Scientist: A phenylalanine on a strand, next to a helix, marks the site on our target, the ribonuclease P protein component from Leptospirillum. The binder is a nanobody, numbered sequentially rather than by an antibody scheme.

The target is: MKAIPLSRSQIQSLIESPGIKFVCPSFVLLCRLSPEQRLSILVGKKLGKAVNRNRIRRRLRESFRQTDGFPSGEYALMGRSPSLTVPFETLLEQMGDACRTLNRMKA

The starting binder is: QVQLVETGGGLVQAGGSLRLSCAASGSTFSRYSYGWFRQAPGKEREFVATILSRGGSTYYADSVKGRFTISRDNGKNMVYLQMHSLKPEDTAIYYCAALLGGGVENPAGYDYWGQGTQVTVSS

Predicted structure:
Amino acid sequence: MKAIPLSRSQIQSLIESPGIKFVCPSFVLLCRLSPEQRLSILVGKKLGKAVNRNRIRRRLRESFRQTDGFPSGEYALMGRSPSLTVPFETLLEQMGDACRTLNRMKA
Amino acid sequence: QVQLVETGGGLVQAGGSLRLSCAASGSTFSRYSYGWFRQAPGKEREFVATILSRGGSTYYADSVKGRFTISRDNGKNMVYLQMHSLKPEDTAIYYCAALLGGGVENPAGYDYWGQGTQVTVSS
Repeated sequence: MKAIPLSRSQIQSLIESPGIKFVCPSFVLLCRLSPEQRLSILVGKKLGKAVNRNRIRRRLRESFRQTDGFPSGEYALMGRSPSLTVPFETLLEQMGDACRTLNRMKA
Repeated sequence: QVQLVETGGGLVQAGGSLRLSCAASGSTFSRYSYGWFRQAPGKEREFVATILSRGGSTYYADSVKGRFTISRDNGKNMVYLQMHSLKPEDTAIYYCAALLGGGVENPAGYDYWGQGTQVTVSS
């Protein structure tokens, strides 16, 4: 399905006023429910050199993609340093916890 | 299933200190993040503090930052809220809550709740 990124202004709006903010060890997930699915991965320069930042982006994007059941909405995933090094299974677990929590709150 | 029991509430004068405890029973204590929420009469339950699973990162509501400290003892399955410089506005029922994996500020996200403990701060 469509994995359209957020525009710069959409990212700014979501950071300033998220509908839901889920914080876990490896990432922060910001979400505003919407008919369209949009996803951006935010990895600050403080998290390392470009190769490591790209690895974080790939791991977060893939863990999100593999998690069934995220409601339609605008999503920003903000990496935290453990997202580089934890086993991928740990990222999937944390992403699954985020998804379950969002669906609980949506209801 | 997780069961949560809060203790340590009571009457205290403004400027005083109080420590709340939350005993968690059930398996997987380390997988849960814990939050403290409070509800004053006629108001909605509001976020106070959260401590994440793994690593123990903490987050606080602006109104309590610098005065309250959340902590956890994984060996005893206990979560604590240390309160200093208490104000009459802190008067509320304080609730411990558990959420698998992470934390949110909205009480609707939490899986399990304790019964609450009353904190009354007199001027």

Colleague: Every structure and binding outcome here is predicted, not measured.

Scientist: The first mutant changes the binder's arginine 54 to aspartate in CDR2, plus leucine 100 to valine, glycine 102 to isoleucine and valine 104 to alanine in CDR3. On the target, the arginine touches Pro25 and Glu93, the leucine Asp97 and Arg100, and the valine Phe22 and Met105, while the glycine only grazes the strand. Is affinity left intact?

Colleague: Predicted affinity actually increases, so all four carry forward. Ile102 settles among the target's Phe22, Cys24, Asp97 and Ala98, and binder Glu105 gains a backbone hydrogen bond and salt bridge with target Lys21. Binder positions 31 and 54 lose their salt bridges. Hydrophobic burial may outweigh that, but no single change can take the credit.

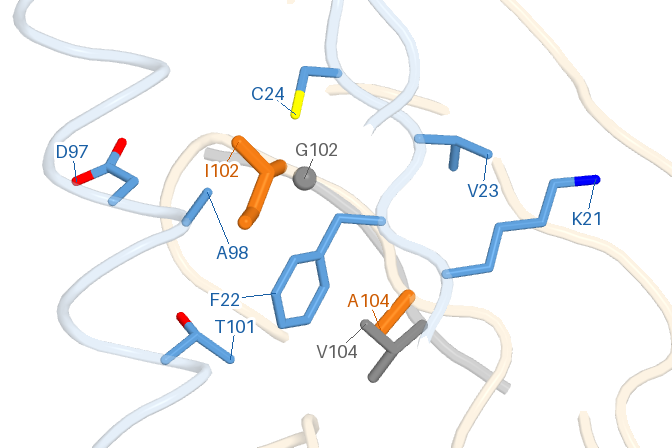
Glycine 102 to isoleucine and valine 104 to alanine near target Phe22 and Cys24, with old side chains gray, new ones orange and target residues blue. Here and below, any dashes link polar atoms that lie close in one sampled model; the text counts only contacts that most of the models share.

Scientist: Would isoleucine 102 to leucine, in that spot between strand and helix, help or hurt?

Colleague: Hurt, by prediction, so isoleucine stays. Leucine keeps the same partners and adds target Thr101, but binder Glu105 loses its backbone bond and packing with target Lys21. The different branching may shift the loop.

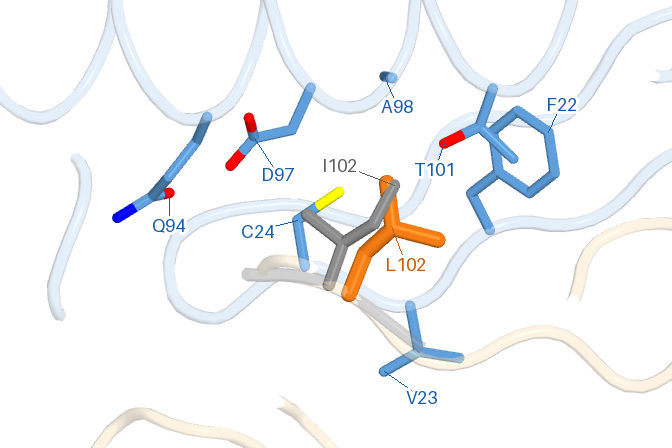
Isoleucine 102 to leucine, among target Phe22, Cys24 and Ala98.

Scientist: Take aspartate 54 to threonine, glycine 103 to leucine, asparagine 106 to proline and alanine 108 to glycine. In order, the originals touch target Pro25, the Val23 backbone, the Gly19 and Lys21 backbones, and Met105. Is recognition compromised?

Colleague: Yes, severely, with no reliable complex predicted. Proline cannot supply asparagine's hydrogen bonds, though any of the four could contribute.

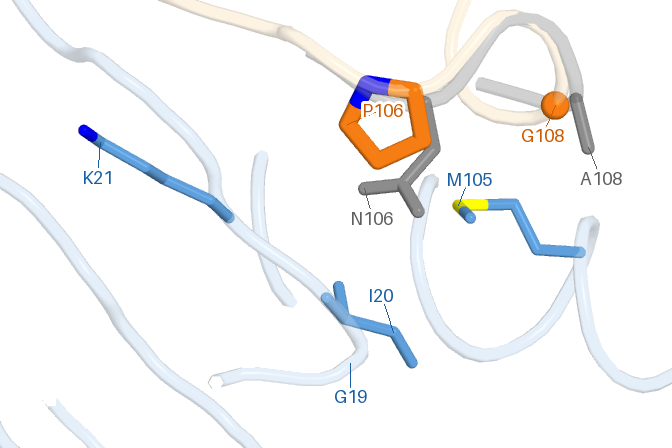
Asparagine 106 to proline and alanine 108 to glycine, near target Gly19, Lys21 and Met105.

Scientist: How does glycine 103 to leucine look alone, where the binder's backbone bonds to target Val23?

Colleague: Very poor; modelled binding deteriorates sharply. Leucine keeps that bond and rests against Val23, but binder Leu52 loses target Cys24, and Glu105 loses its backbone bond to target Lys21. A side chain here probably disturbs the surrounding fit.

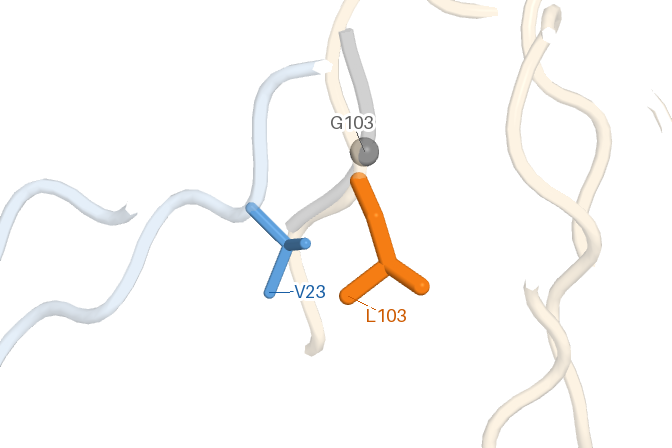
Glycine 103 to leucine, beside target Val23.

Scientist: Binder Glu105 pairs with target Lys21 through both backbone and charge. Evaluate glutamate 105 to arginine against the best design so far.

Colleague: It probably underperforms by a wide margin, and no convincing bound structure emerges. Placing a positive charge beside lysine is a plausible cause.

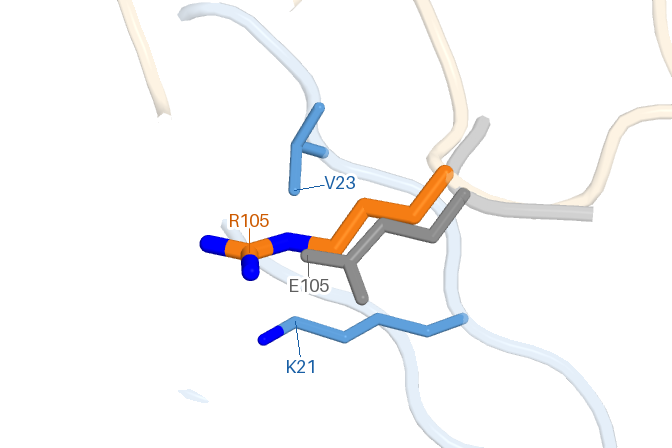
Glutamate 105 to arginine, near target Lys21 and Val23.

Scientist: Tyr110 in CDR3 has no consistent target contact. Does tyrosine 110 to glutamate improve binding?

Colleague: No, predicted binding is far worse, with no settled placement. The contacts don't explain this; perhaps tyrosine supports the loop's shape.

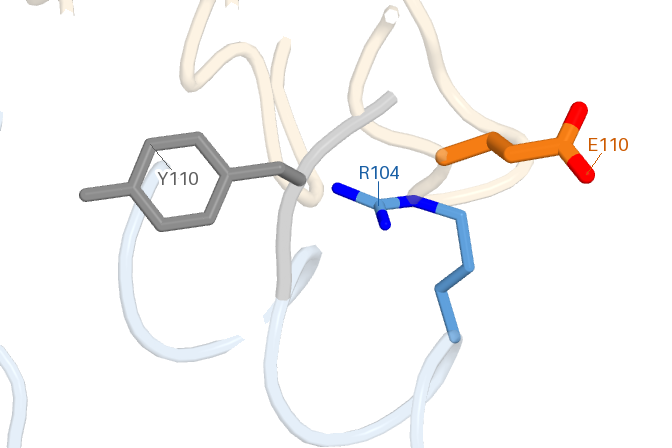
Tyrosine 110 to glutamate, near target Arg104.

Scientist: Leu99 in CDR3 rests on Thr101 of the target's helix. Does leucine 99 to tyrosine leave affinity intact?

Colleague: No, expected affinity drops steeply, and the complex becomes uncertain. The ring may be too large for that space.

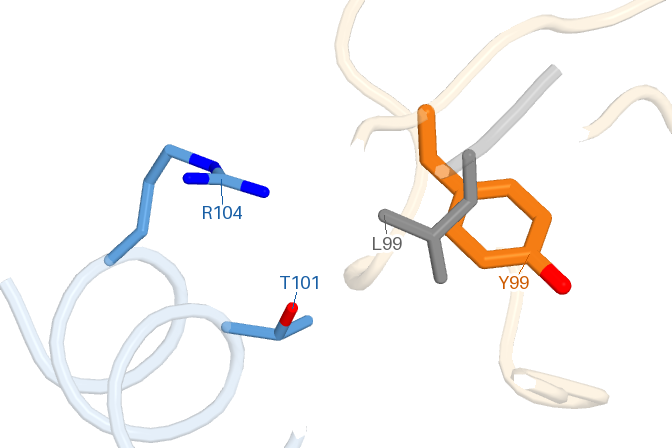
Leucine 99 to tyrosine, near target Thr101 and Arg104.

Scientist: Consider aspartate 54 to serine, glutamate 105 to serine, glycine 109 to isoleucine and aspartate 111 to tyrosine. The first two touch target Pro25 and Lys21 respectively, and the others hold target Arg104. Would this help or hurt?

Colleague: Hurt badly, in a prediction that cannot place the binder reliably. Removing the salt bridges to Lys21 and Arg104 may contribute, but the effects aren't separable.

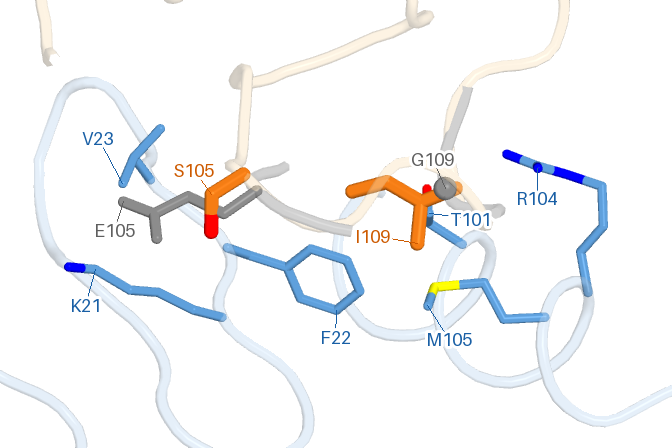
Glutamate 105 to serine and glycine 109 to isoleucine, near target Lys21 and Arg104.

Scientist: Gly101 in CDR3 just brushes target Pro25 and Asp97. Does glycine 101 to asparagine compromise recognition?

Colleague: No, predicted recognition is essentially unaffected. Asparagine hydrogen-bonds to Asp97, and binder Ala108 gains a backbone bond to target Arg104. Such bonds may merely replace those made with water. Glycine stays.

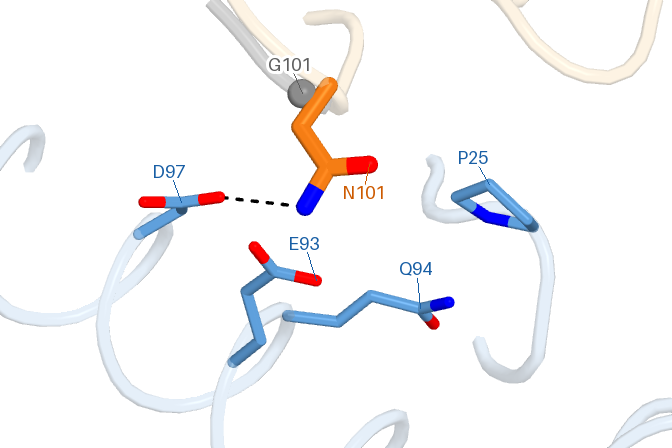
Glycine 101 to asparagine, near target Pro25 and Asp97.

Scientist: Tyr59 in CDR2 lies against target Val23 and Arg80, hydrogen-bonding to the latter. How does tyrosine 59 to arginine look?

Colleague: Poor; computed binding deteriorates greatly. Those contacts disappear, and the new positive charge sits near target Lys21, which suggests repulsion.

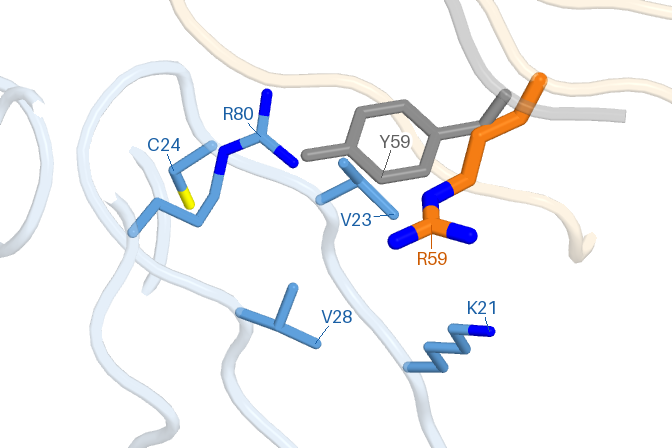
Tyrosine 59 to arginine, near target Lys21, Val23 and Arg80.

Scientist: Evaluate glutamate 105 to tyrosine, replacing the salt-bridge partner of target Lys21.

Colleague: It probably outperforms the best design so far, and takes its place. Tyrosine keeps the backbone bond and packing with Lys21 and also reaches target Val23. Covering their nonpolar carbons seems worth more than the salt bridge.

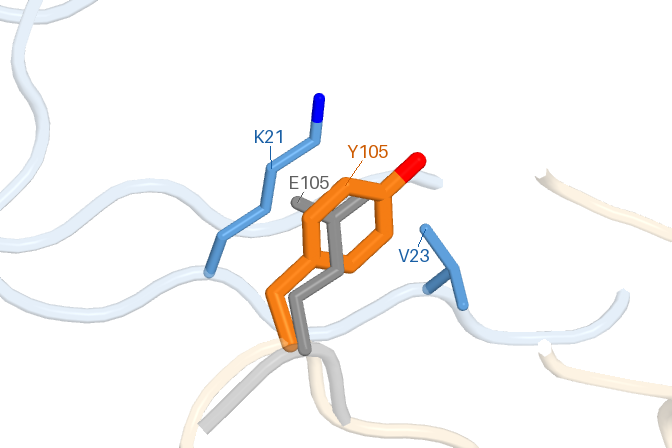
Glutamate 105 to tyrosine, beside target Lys21 and Val23.

Scientist: Now combine tyrosine 59 to phenylalanine, glycine 103 to alanine, tyrosine 105 to phenylalanine and tyrosine 110 to serine. The first three all contact target Val23, while the fourth skims target Arg104. Does binding improve?

Colleague: No, it is predicted to be much worse, without a dependable complex. Earlier single mutants cast suspicion on positions 103 and 110, though with different replacements.

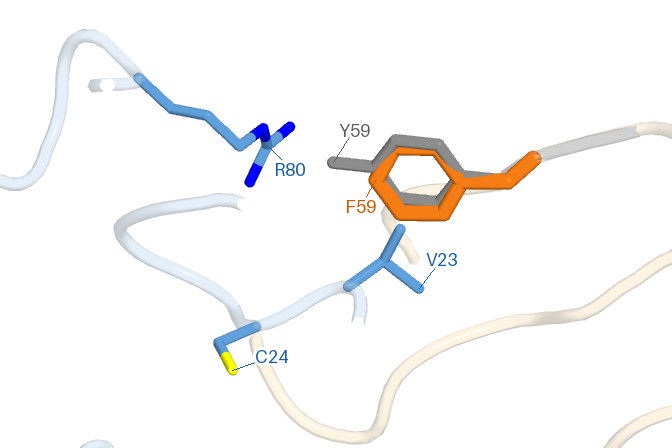
Tyrosine 59 to phenylalanine, near target Val23, Cys24 and Arg80.

Scientist: Does tyrosine 59 to aspartate, replacing the ring against target Val23 and Arg80, leave affinity intact?

Colleague: Yes, predicted affinity is about the same, and tyrosine stays. Aspartate touches Val23 but not Arg80. A negative charge in this positive neighborhood may offset the lost contact.

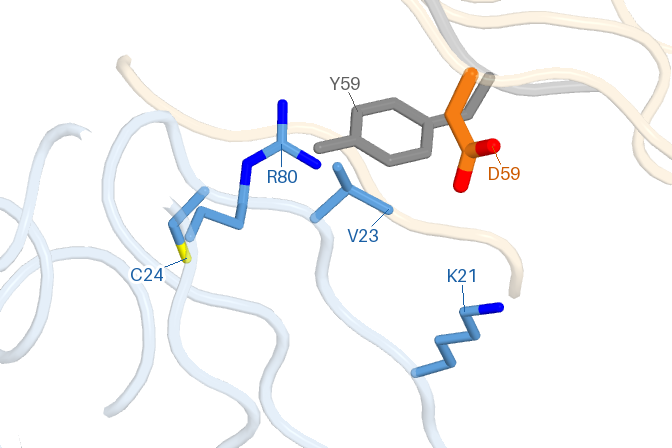
Tyrosine 59 to aspartate, near target Lys21, Val23 and Arg80.

Scientist: Next are tyrosine 59 to asparagine, alanine 104 to glycine, tyrosine 105 to glutamate and asparagine 106 to glycine. The originals line the target's strand from Gly19 to Val23. Help or hurt?

Colleague: Hurt considerably; no clear binding mode is predicted. Two new glycines could loosen the loop while stripping away contacts, though the blame can't be assigned.

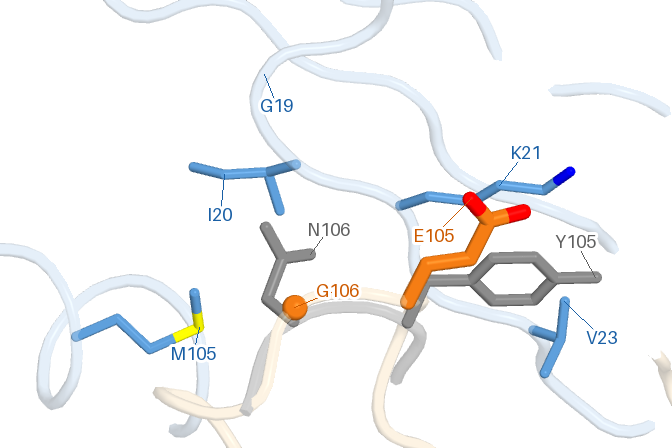
Asparagine 106 to glycine and tyrosine 105 to glutamate, near target Gly19, Lys21 and Val23.

Scientist: Binder Ala104 sits against target Phe22. Does alanine 104 to lysine compromise recognition?

Colleague: Yes, heavily, and the modelled binder has no definite position. A long, charged side chain probably fits badly in this close hydrophobic contact.

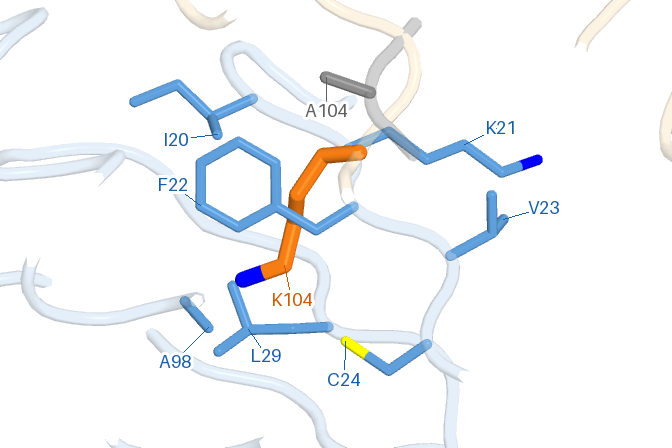
Alanine 104 to lysine, near target Ile20 and Phe22.

Scientist: How does tyrosine 59 to phenylalanine look alone, given the tyrosine's hydrogen bond to target Arg80?

Colleague: Promising: predicted binding improves, and the change is kept. The bond goes, but the ring still lies against target Val23 and Arg80. The hydroxyl may have cost more in shedding water than its bond repaid.

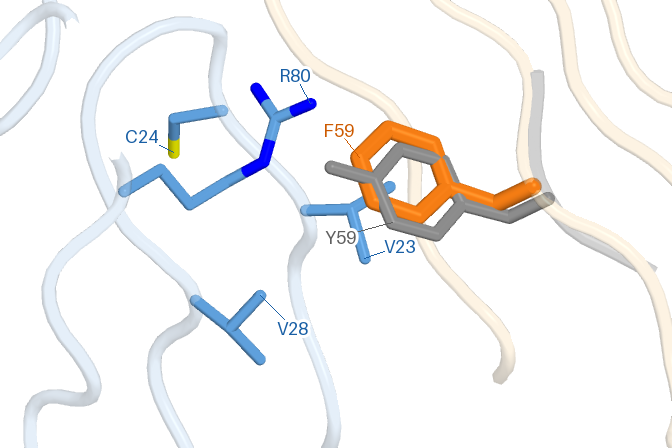
Tyrosine 59 to phenylalanine, near target Val23, Val28 and Arg80.

Scientist: Evaluate leucine 52 to tryptophan, phenylalanine 59 to valine, asparagine 106 to isoleucine and aspartate 111 to lysine. In order, the originals meet target Val23 through Pro25, Val23 and Arg80, the strand's backbone, and Arg104.

Colleague: It probably falls far below the best design so far, with no trustworthy complex. Crowding, lost hydrogen bonds and a lysine facing Arg104 are all possible causes.

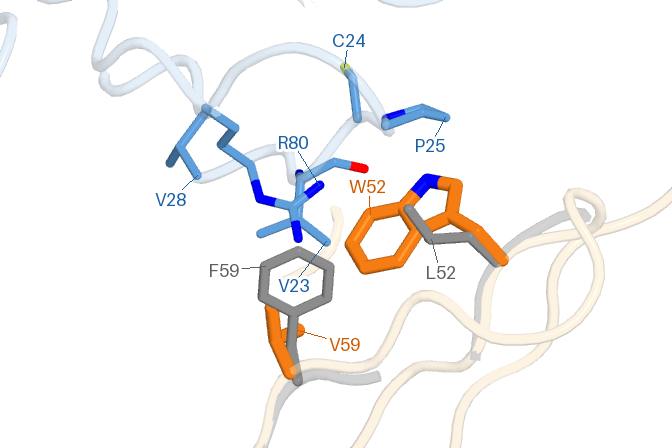
Leucine 52 to tryptophan and phenylalanine 59 to valine, near target Val23, Pro25 and Arg80.

Scientist: Take isoleucine 102 to valine, alanine 104 to leucine, tyrosine 105 to phenylalanine and aspartate 111 to lysine. The first two touch target Phe22, the third Lys21 and Val23, and the fourth Arg104. Does this improve binding?

Colleague: No, computed binding is far worse, and the placement is unresolved. The charge reversal at binder position 111 is again a suspect, but it isn't isolated.

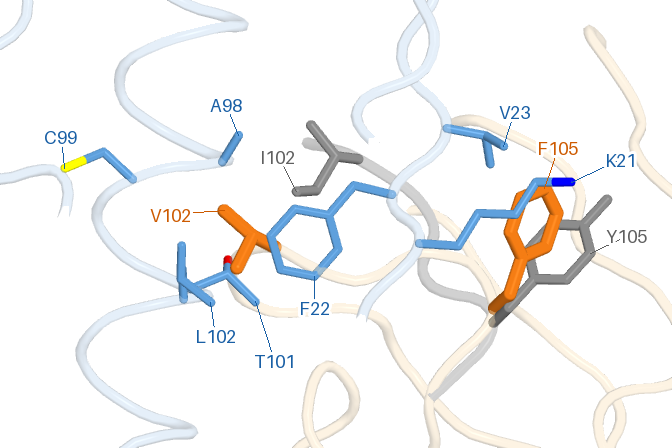
Isoleucine 102 to valine and tyrosine 105 to phenylalanine, near target Lys21, Phe22 and Ala98.

Scientist: Does glycine 103 to serine, at the backbone bond to target Val23, leave affinity intact?

Colleague: No, predicted affinity drops sharply. Serine loses that bond and only grazes the strand. Binder Leu52, Leu99 and Asn106 also let go of target Cys24, Thr101 and Gly19 respectively. Even a small side chain seems to unseat the loop.

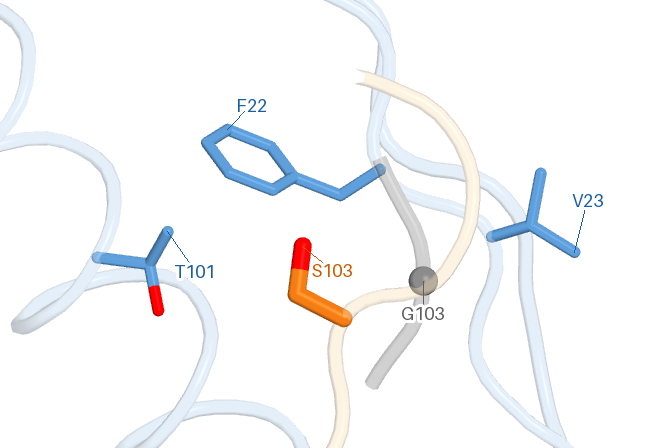
Glycine 103 to serine, near target Phe22 and Val23.

Scientist: Which design comes out best overall?

Colleague: The one carrying Asp54, Phe59, Val100, Ile102, Ala104 and Tyr105, which is predicted to bind far better than the start, with a confidently modelled interface.

Its sequence is: QVQLVETGGGLVQAGGSLRLSCAASGSTFSRYSYGWFRQAPGKEREFVATILSDGGSTFYADSVKGRFTISRDNGKNMVYLQMHSLKPEDTAIYYCAALVGIGAYNPAGYDYWGQGTQVTVSS

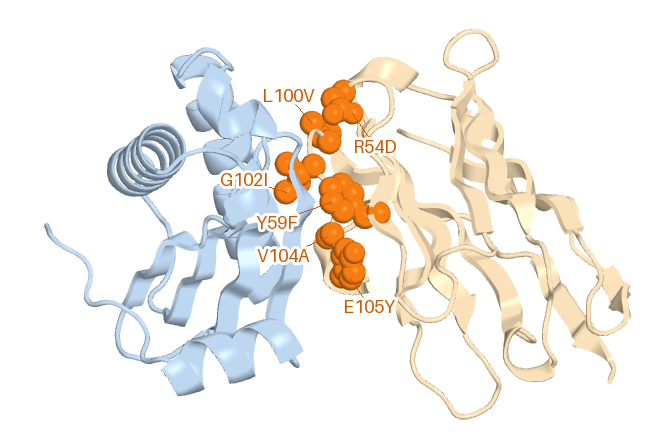
The whole final complex, with the target pale blue, the binder pale orange and side chains that differ from the start as orange spheres.

Scientist: What does this target want from a binder?

Colleague: The predictions favor a CDR3 that hydrogen-bonds along the target strand's backbone through Gly103, Tyr105 and Asn106. Position 103 prefers glycine, and tyrosine at 105 covers target Lys21 and Val23. Around target Phe22, they favor isoleucine over leucine at binder position 102, alongside a small nonpolar residue at 104.

In CDR2, Leu52 covers the strand, and phenylalanine does best at 59, although aspartate matches tyrosine. Along the helix, binder Leu99 meets target Thr101, and binder Asp111 pairs with target Arg104, though its value is never tested alone.

In the binder, the predictions argue against positive charge at 59, 104 or 105, a side chain at 103, a bulky ring at 99, and glutamate in place of Tyr110, however little that tyrosine touches the target.